A binder for this site on the Pseudomonas phage tail assembly chaperone (TAC) faces mixed chemistry. The largely helical surface sets nonpolar side chains beside polar and charged ones, so a partner must cover the greasy parts without stranding groups that need water or hydrogen bonds.

Target sequence: MSKTDHGTVDVEVGTELYTLTFNLKAVKRIEKMFGGILPAMHEVQKFSLQAVTQVIIAGAGLALKPSAMEELEEEIYRQGIISVTPPLIEYLGALLNPAAKTAEQQEAAAAADATNPKPKK

Starting minibinder: DSIEELMRRLLEVLVRLLRAIQRGDDEETVEELMEEYEDLLERFLRAADEEDDEEGKRFGATSRHAFEMARDAWRRRRRRRRRRR

In silico complex, binder last:
């Protein structure tokens, strides 16, 4: 199974490709920034530049200084906020409703099953 | 049917609508997606009202705003496509 080809959403900003992951760490980062997945979805649906930028940062696990965050925001603005919105809605929607992610849930369930009785490390 | 299912369908159709507009899909495709979204939104709002679901009502208001933004973007794109006039 390709670990990098499943369970991710890619967002293109400028010449960079940001890979958002479906894992608990990403969820916790979004919860810290927004107070929940649904609050983050509300802000993204309003096409908030700050919100779309922060979801990308949280989902990709980036550690950016404030100046780098501002540069990312400006690039998203230049590219058009709507251009990044569809993949972010898909990402947040999947985090809210696991039933809509059957193929990716099969991957997560297979991974959990493989590690359930014994961690190999 | 359920509020959760209608929410999922609304988000799914919104993604398809935004992508269709960005790709410059034909007018029929975009208009069908907009009609589907509006129908789902009305059904969602009715369900939220019947259950007096305050979070659902807020999601519905946000969903209406997102639709209006998408429709405006499409109208601008449609105007450009008629440049032959």
């Amino acid at each position: 199974m390709s670990k990098t080809d499943h369970g991710t959403v890619d967002v293109e900003v400028g010449t960079e490709l940001y890979t958002l992951t479906f894992n608990l760490k990403a969820v916790k980062r979004i919860e810290k920034m927004f107070g929940g997945i649904l609050p983050a979805m509300h802000e993204v649906q309003k096409f908030s530049l700050q919100a779309v930028t922060q979801v990308i940062i949280a989902g990709a696990g980036l550690a950016l200084k404030p100046s780098a965050m501002e540069e990312l925001e400006e690039e998203i603005y230049r590219q058009g906020i709507i251009s990044v919105t569809p993949p972010l809605i898909e990402y947040l929607g999947a985090l809210l409703n696991p039933a809509a992610k059957t193929a990716e849930q099969q991957e997560a369930a297979a991974a959990a099953d493989a590690t359930n009785p014994k961690p190999k490390k | 049917d359920s509020i959760e299912e209608l929410m999922r369908r609304l988000l799914e159709v919104l993604v398809r609508l935004l992508r269709a507009i960005q790709r410059g899909d034909d007018e029929e495709t975009v208009e069908e997606l907009m009609e589907e979204y509006e129908d789902l939104l009305e059904r969602f709002l009715r369900a939220a009202d019947e259950e007096d679901d305050e979070e659902g009502k807020r999601f519905g208001a946000t969903s209406r705003h997102a639709f209006e933004m998408a429709r405006d973007a499409w109208r601008r794109r449609r105007r450009r496509r008629r440049r032959r006039r």

All structures and effects described here come from computation rather than experiment.

Binder helix 1 lies against target residues including Pro86, Ile89 and Glu90, while helix 3 meets the stretch from Leu38 to Phe47. Each mutant alters the current lead, initially the starting minibinder, and its substitutions carry forward only if it takes the lead.

## Mutant 1

Is Ala66 to Leu a gain or a loss for binding?

Result: A large predicted loss. In helix 3, Ala66 rests against target Gln45, whereas the leucine mutant has no reliable bound arrangement. There may be too little room for a larger side chain.

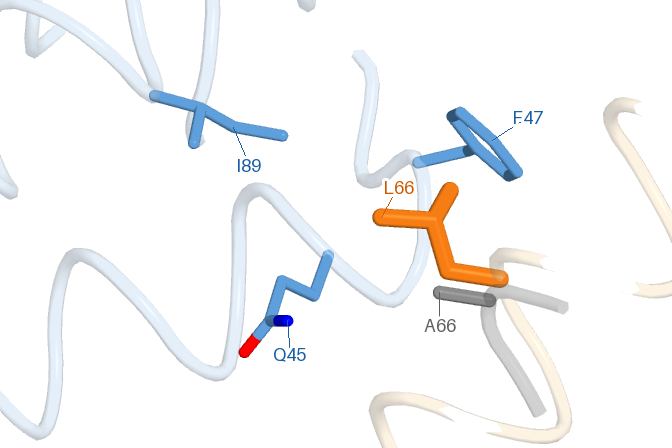
Ala66 to Leu, with the old side chain gray, the new one orange, and target Gln45, Phe47 and Ile89 blue. Only one of the repeated predictions is pictured each time, with dashes for its possible hydrogen bonds; the text follows the consensus of the predictions, so the two can differ.

## Mutant 2

With Thr62 to Ala and Ser63 to Ala, is binding increased, decreased or unchanged?

Result: Sharply decreased, as modelled. Position 62 in helix 3 keeps its contact with target Gln45 but loses its hydrogen bond and packing with His42. Position 63 only grazes Gln45 either way, making threonine's removal the likelier cause, though neither substitution is isolated here.

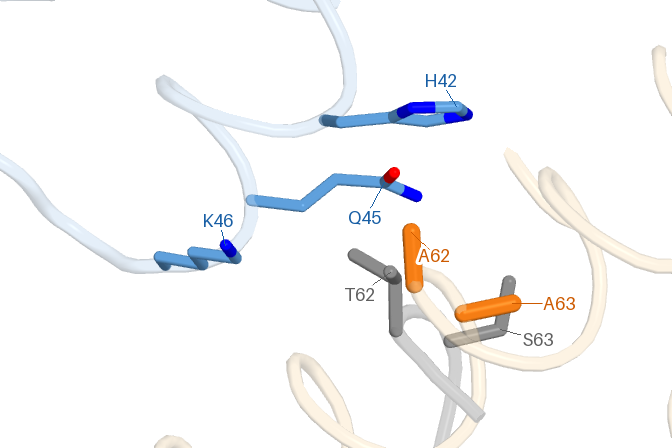
Thr62 to Ala and Ser63 to Ala, with target His42, Gln45 and Lys46.

## Mutant 3

Would Thr62 to Ala with Met69 to Lys tighten or loosen the grip on the target?

Result: Loosen it greatly, the prediction says. In the current lead, Thr62 hydrogen-bonds to target His42 and Met69 lies against target Phe47. The mutant cannot be placed with confidence, so its contacts are unknown.

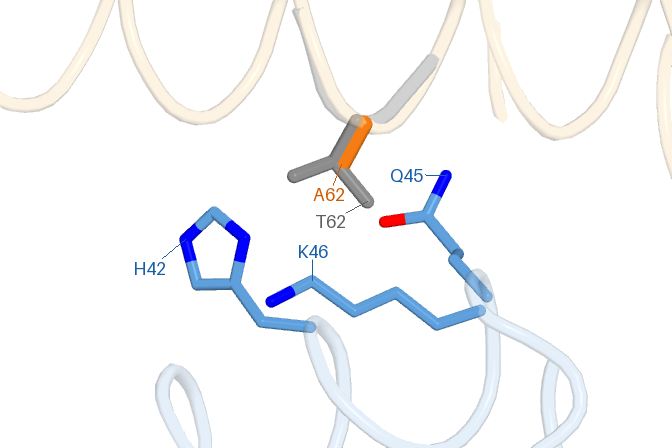
Thr62 to Ala, overlaid on the earlier design's pose, with target His42, Gln45 and Lys46.

## Mutant 4

How do Asp39 to Glu and Ala66 to Gly change affinity?

Result: Predicted affinity stays about the same, and the starting design remains the lead. Position 39 in helix 2 has no lasting target contact, and Gly66 only brushes target Gln45 and Phe47. Neighbouring contacts shift: binder Thr62 loses its hydrogen bond to His42, while binder Ser63 gains one to Gln45. Such exchanges may cancel out.

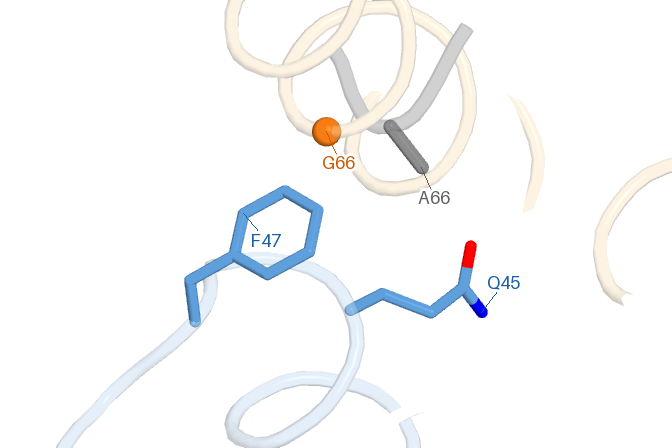
Ala66 to Gly, with target Gln45 and Phe47.

## Mutant 5

Are Arg58 to Trp and Thr62 to Ala together a gain or a loss?

Result: A computed loss. Where arginine hardly reaches target His42, Trp58 packs against it and forms a hydrogen bond. However, Ala62 lacks threonine's hydrogen bond and Gln45 contact, and binder Phe59 leaves His42. The new interaction apparently cannot cover these losses.

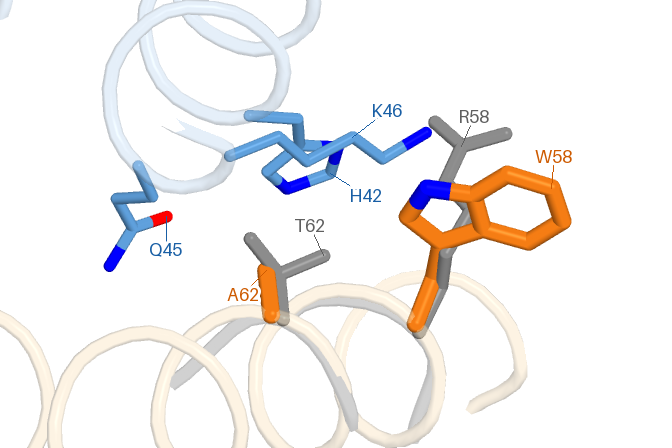
Arg58 to Trp and Thr62 to Ala, with target His42, Gln45 and Lys46.

## Mutant 6

Is binding increased, decreased or unchanged by Arg58 to Asp and Phe59 to Ser?

Result: Greatly decreased in the prediction. Asp58 gives up a marginal contact with target His42, and Ser59 scarcely reaches that histidine, which phenylalanine packs against. Lost aromatic packing, the charge reversal or both could be responsible.

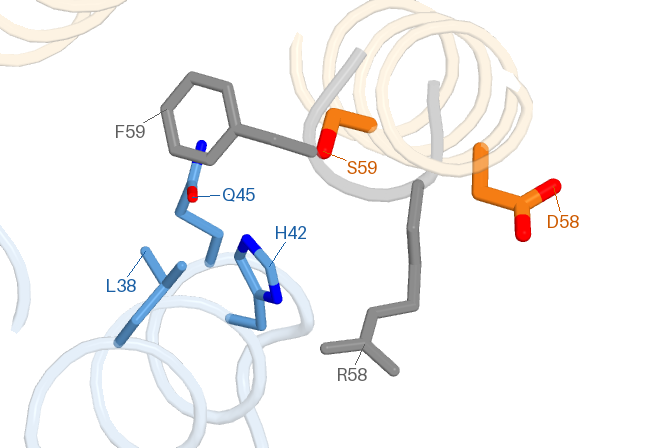
Arg58 to Asp and Phe59 to Ser, with target Leu38, His42 and Gln45.

## Mutant 7

Would Arg8 to Phe tighten or loosen the grip?

Result: Tighten it, as modelled, and this mutant becomes the current lead. In helix 1, Arg8 touches target Asn97 and Ala100, whereas Phe8 settles against Gly93, Leu96 and Asn97. Glycine leaves a helix surface exposed, so a flat ring plausibly fits there while covering the nearby leucine.

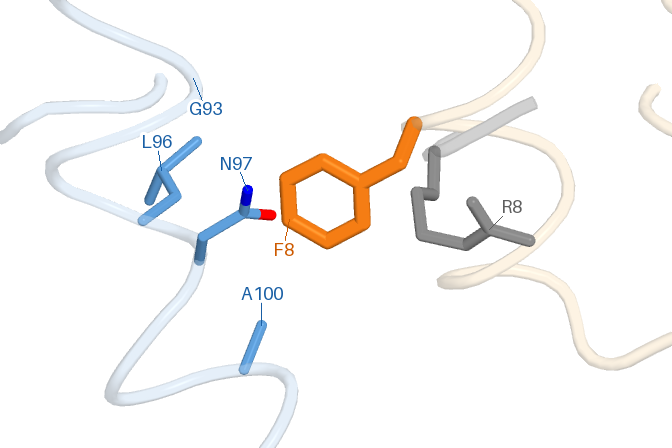
Arg8 to Phe, with target Gly93, Leu96, Asn97 and Ala100.

## Mutant 8

How do Gln22 to Thr and His65 to Glu change affinity?

Result: They raise predicted affinity, and both join Phe8 in the current lead. The contacts do not explain why: position 22 in helix 1 nearly loses target Ile82, position 65 in helix 3 nearly loses target Lys46, and binder Arg58 stops packing against His42. Glutamate might attract the lysine at a distance, but neither substitution can be credited alone.

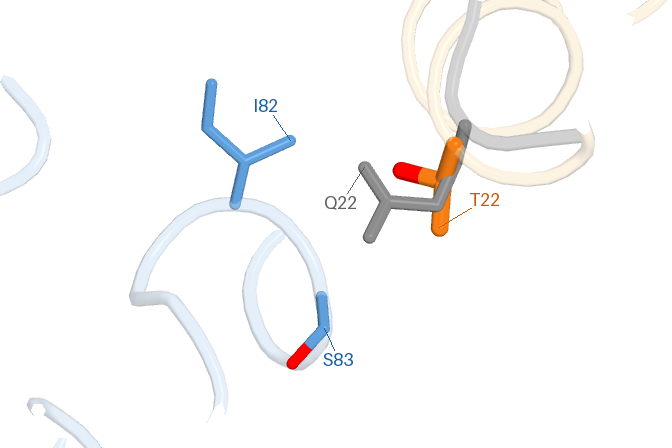
Gln22 to Thr, with target Ile82 and Ser83.

## Mutant 9

Is Thr62 to Ala with Ala73 to Val a gain or a loss?

Result: A predicted loss. In helix 3, Val73 makes fuller contact with target Ile82 than alanine does. Yet position 62 loses its His42 hydrogen bond and Lys46 contact, and binder Phe59 leaves His42 and Gln45, which seems to outweigh the added packing.

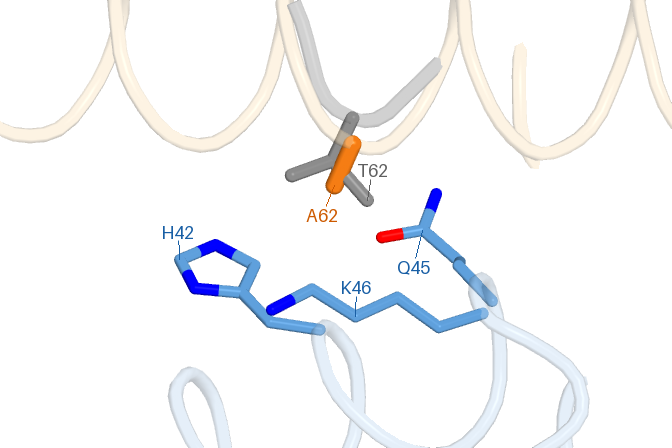
Thr62 to Ala, with target His42, Gln45 and Lys46.

## Mutant 10

Does Thr62 to Ala alone leave binding increased, decreased or unchanged?

Result: Computed binding is greatly decreased. Alanine still touches target His42 and Gln45, but the hydrogen bond and Lys46 contact disappear. Binder Phe59 also leaves Gln45, although Ser63 gains a hydrogen bond to it. This isolates threonine's importance, probably both as a polar partner and as a packing surface.

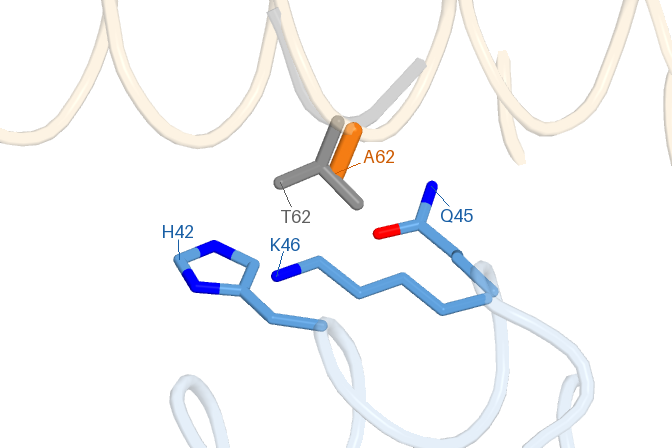
Thr62 to Ala beside target His42, Gln45 and Lys46.

## Mutant 11

On the current lead, would Thr62 to Ala with Met69 to Lys tighten or loosen the grip?

Result: Loosen it, by prediction. Position 62 again loses its hydrogen bond, and binder Phe59 loses packing. Lys69 keeps methionine's contact with target Phe47 and adds a hydrogen bond to the Lys46 backbone. That may soften the loss relative to Ala62 alone, though the same pair fares very poorly on the starting design.

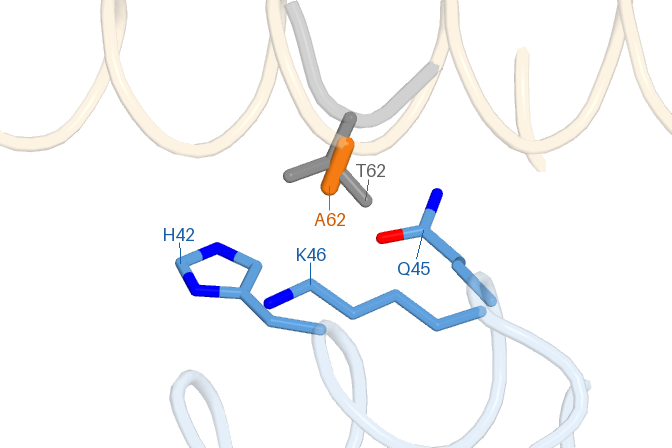
Thr62 to Ala near target His42, Gln45 and Lys46.

## Mutant 12

How does Met7 to Arg change affinity?

Result: It is expected to lower it. In helix 1, Met7 skims target Leu38 and Leu96, while arginine skims only Leu38, and binder Phe59 loses its Gln45 contact. A charge may be unwelcome beside these leucines, though such light contacts leave the cause uncertain.

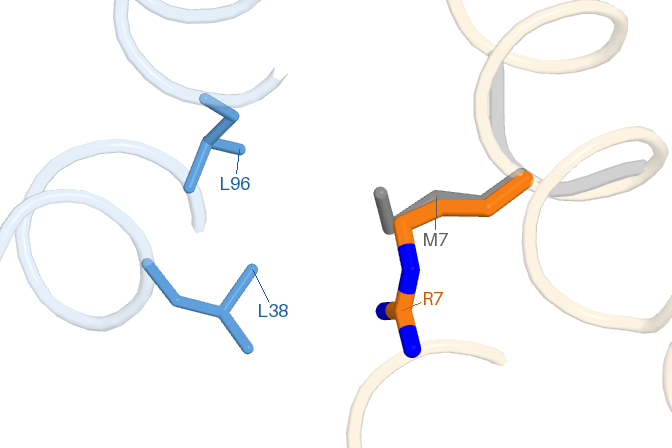
Met7 to Arg, with target Leu38 and Leu96.

## Mutant 13

Are Phe8 to Val and Leu11 to His a gain or a loss?

Result: A large modelled loss. In the current lead, Phe8 covers target Gly93, Leu96 and Asn97, and Leu11 meets target Met41 and Ile89. The mutant has no dependable pose. Shrinking one side chain and making the other polar may undermine this nonpolar face, but their effects cannot be separated.

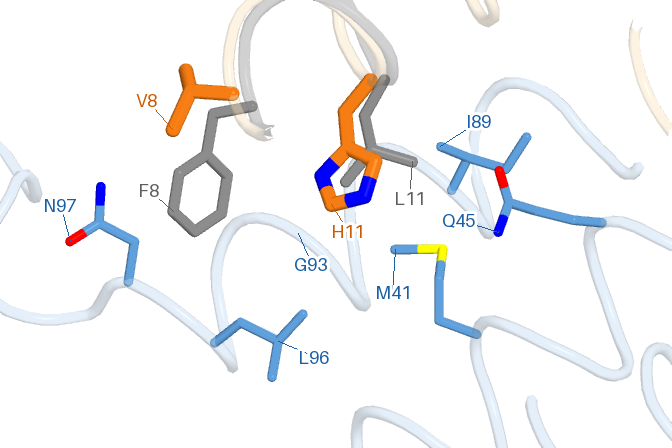
Phe8 to Val and Leu11 to His, overlaid on the earlier design's pose, with target Met41, Ile89, Gly93 and Leu96.

## Mutant 14

With Leu14 to Met and Thr62 to Ser, is binding increased, decreased or unchanged?

Result: Predicted binding is sharply decreased. Met14 retains little of leucine's contact with target Ile89. Ser62 touches target His42 without hydrogen-bonding, and loses Gln45 and Lys46. Threonine's methyl group may help position its hydroxyl, although either substitution could drive the loss.

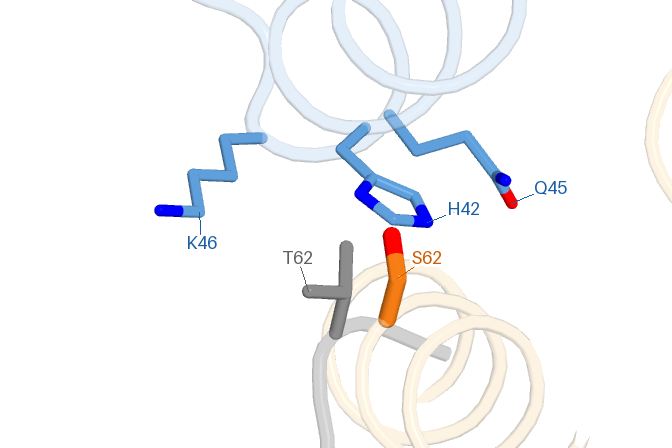
Thr62 to Ser, with target His42, Gln45 and Lys46.

## Mutant 15

Would Val15 to Thr tighten or loosen the grip?

Result: Loosen it greatly, as computed. In helix 1, valine contacts target Pro86, Ile89 and Glu90. Threonine keeps only Pro86, and binder Phe8 loses Gly93. Valine and threonine have similar shapes, so the likely cost is putting a hydroxyl where a methyl group sits against nonpolar surface.

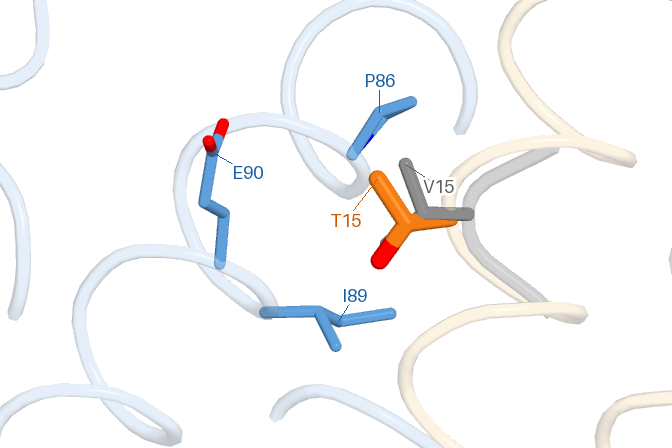
Val15 to Thr, with target Pro86, Ile89 and Glu90.

## Mutant 16

How do Phe59 to Leu and Glu65 to Val change affinity?

Result: They lower modelled affinity greatly. Phe59 spans target Leu38, His42 and Gln45, whereas leucine reaches only His42. Val65 loses glutamate's charge and its faint contact with target Lys46. Reduced packing and lost attraction may both contribute.

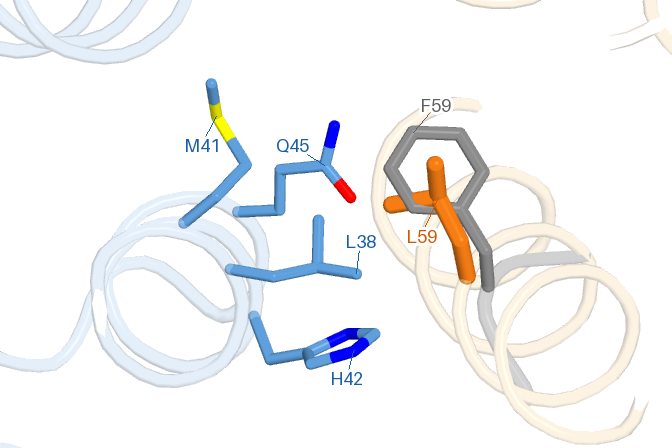
Phe59 to Leu, with target Leu38, Met41, His42 and Gln45.

## What the target wants

The best design is mutant 8, which carries Arg8 to Phe, Gln22 to Thr and His65 to Glu. It is predicted to bind far better than the start, with a confidently modelled interface.

Final sequence: DSIEELMFRLLEVLVRLLRAITRGDDEETVEELMEEYEDLLERFLRAADEEDDEEGKRFGATSREAFEMARDAWRRRRRRRRRRR

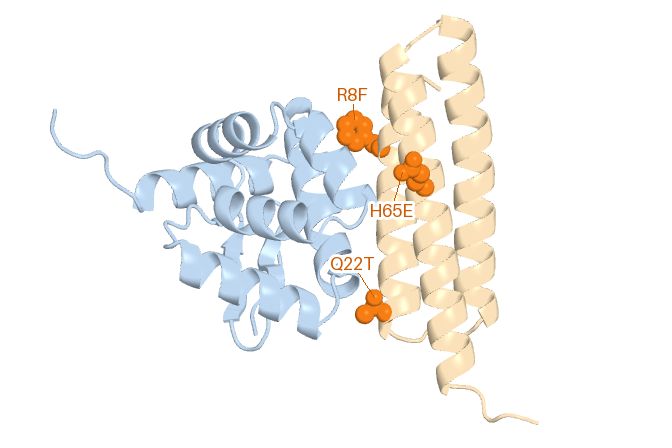
The final complex, with the target pale blue, the binder pale orange and side chains that differ from the start as orange spheres.

On binder helix 1, the predictions favor a nonpolar face: aromatic Phe8 over target Gly93 and Leu96, and aliphatic Leu11, Leu14 and Val15 around target Ile89. Binder Leu18 extends the packing and Arg19 forms a salt bridge with target Glu90, though neither is varied.

On helix 3, they favor Thr62 hydrogen-bonded to target His42, a broad ring at 59 and a small residue at 66, with Met69 against target Phe47. Binder Thr22 and Glu65 are favored as a pair.

The predictions argue against alanine at binder position 62, leucine's bulk at 66, a hydroxyl at 15 and arginine at 7. Less directly, the paired substitutions caution against shrinking either phenylalanine or making position 11 polar.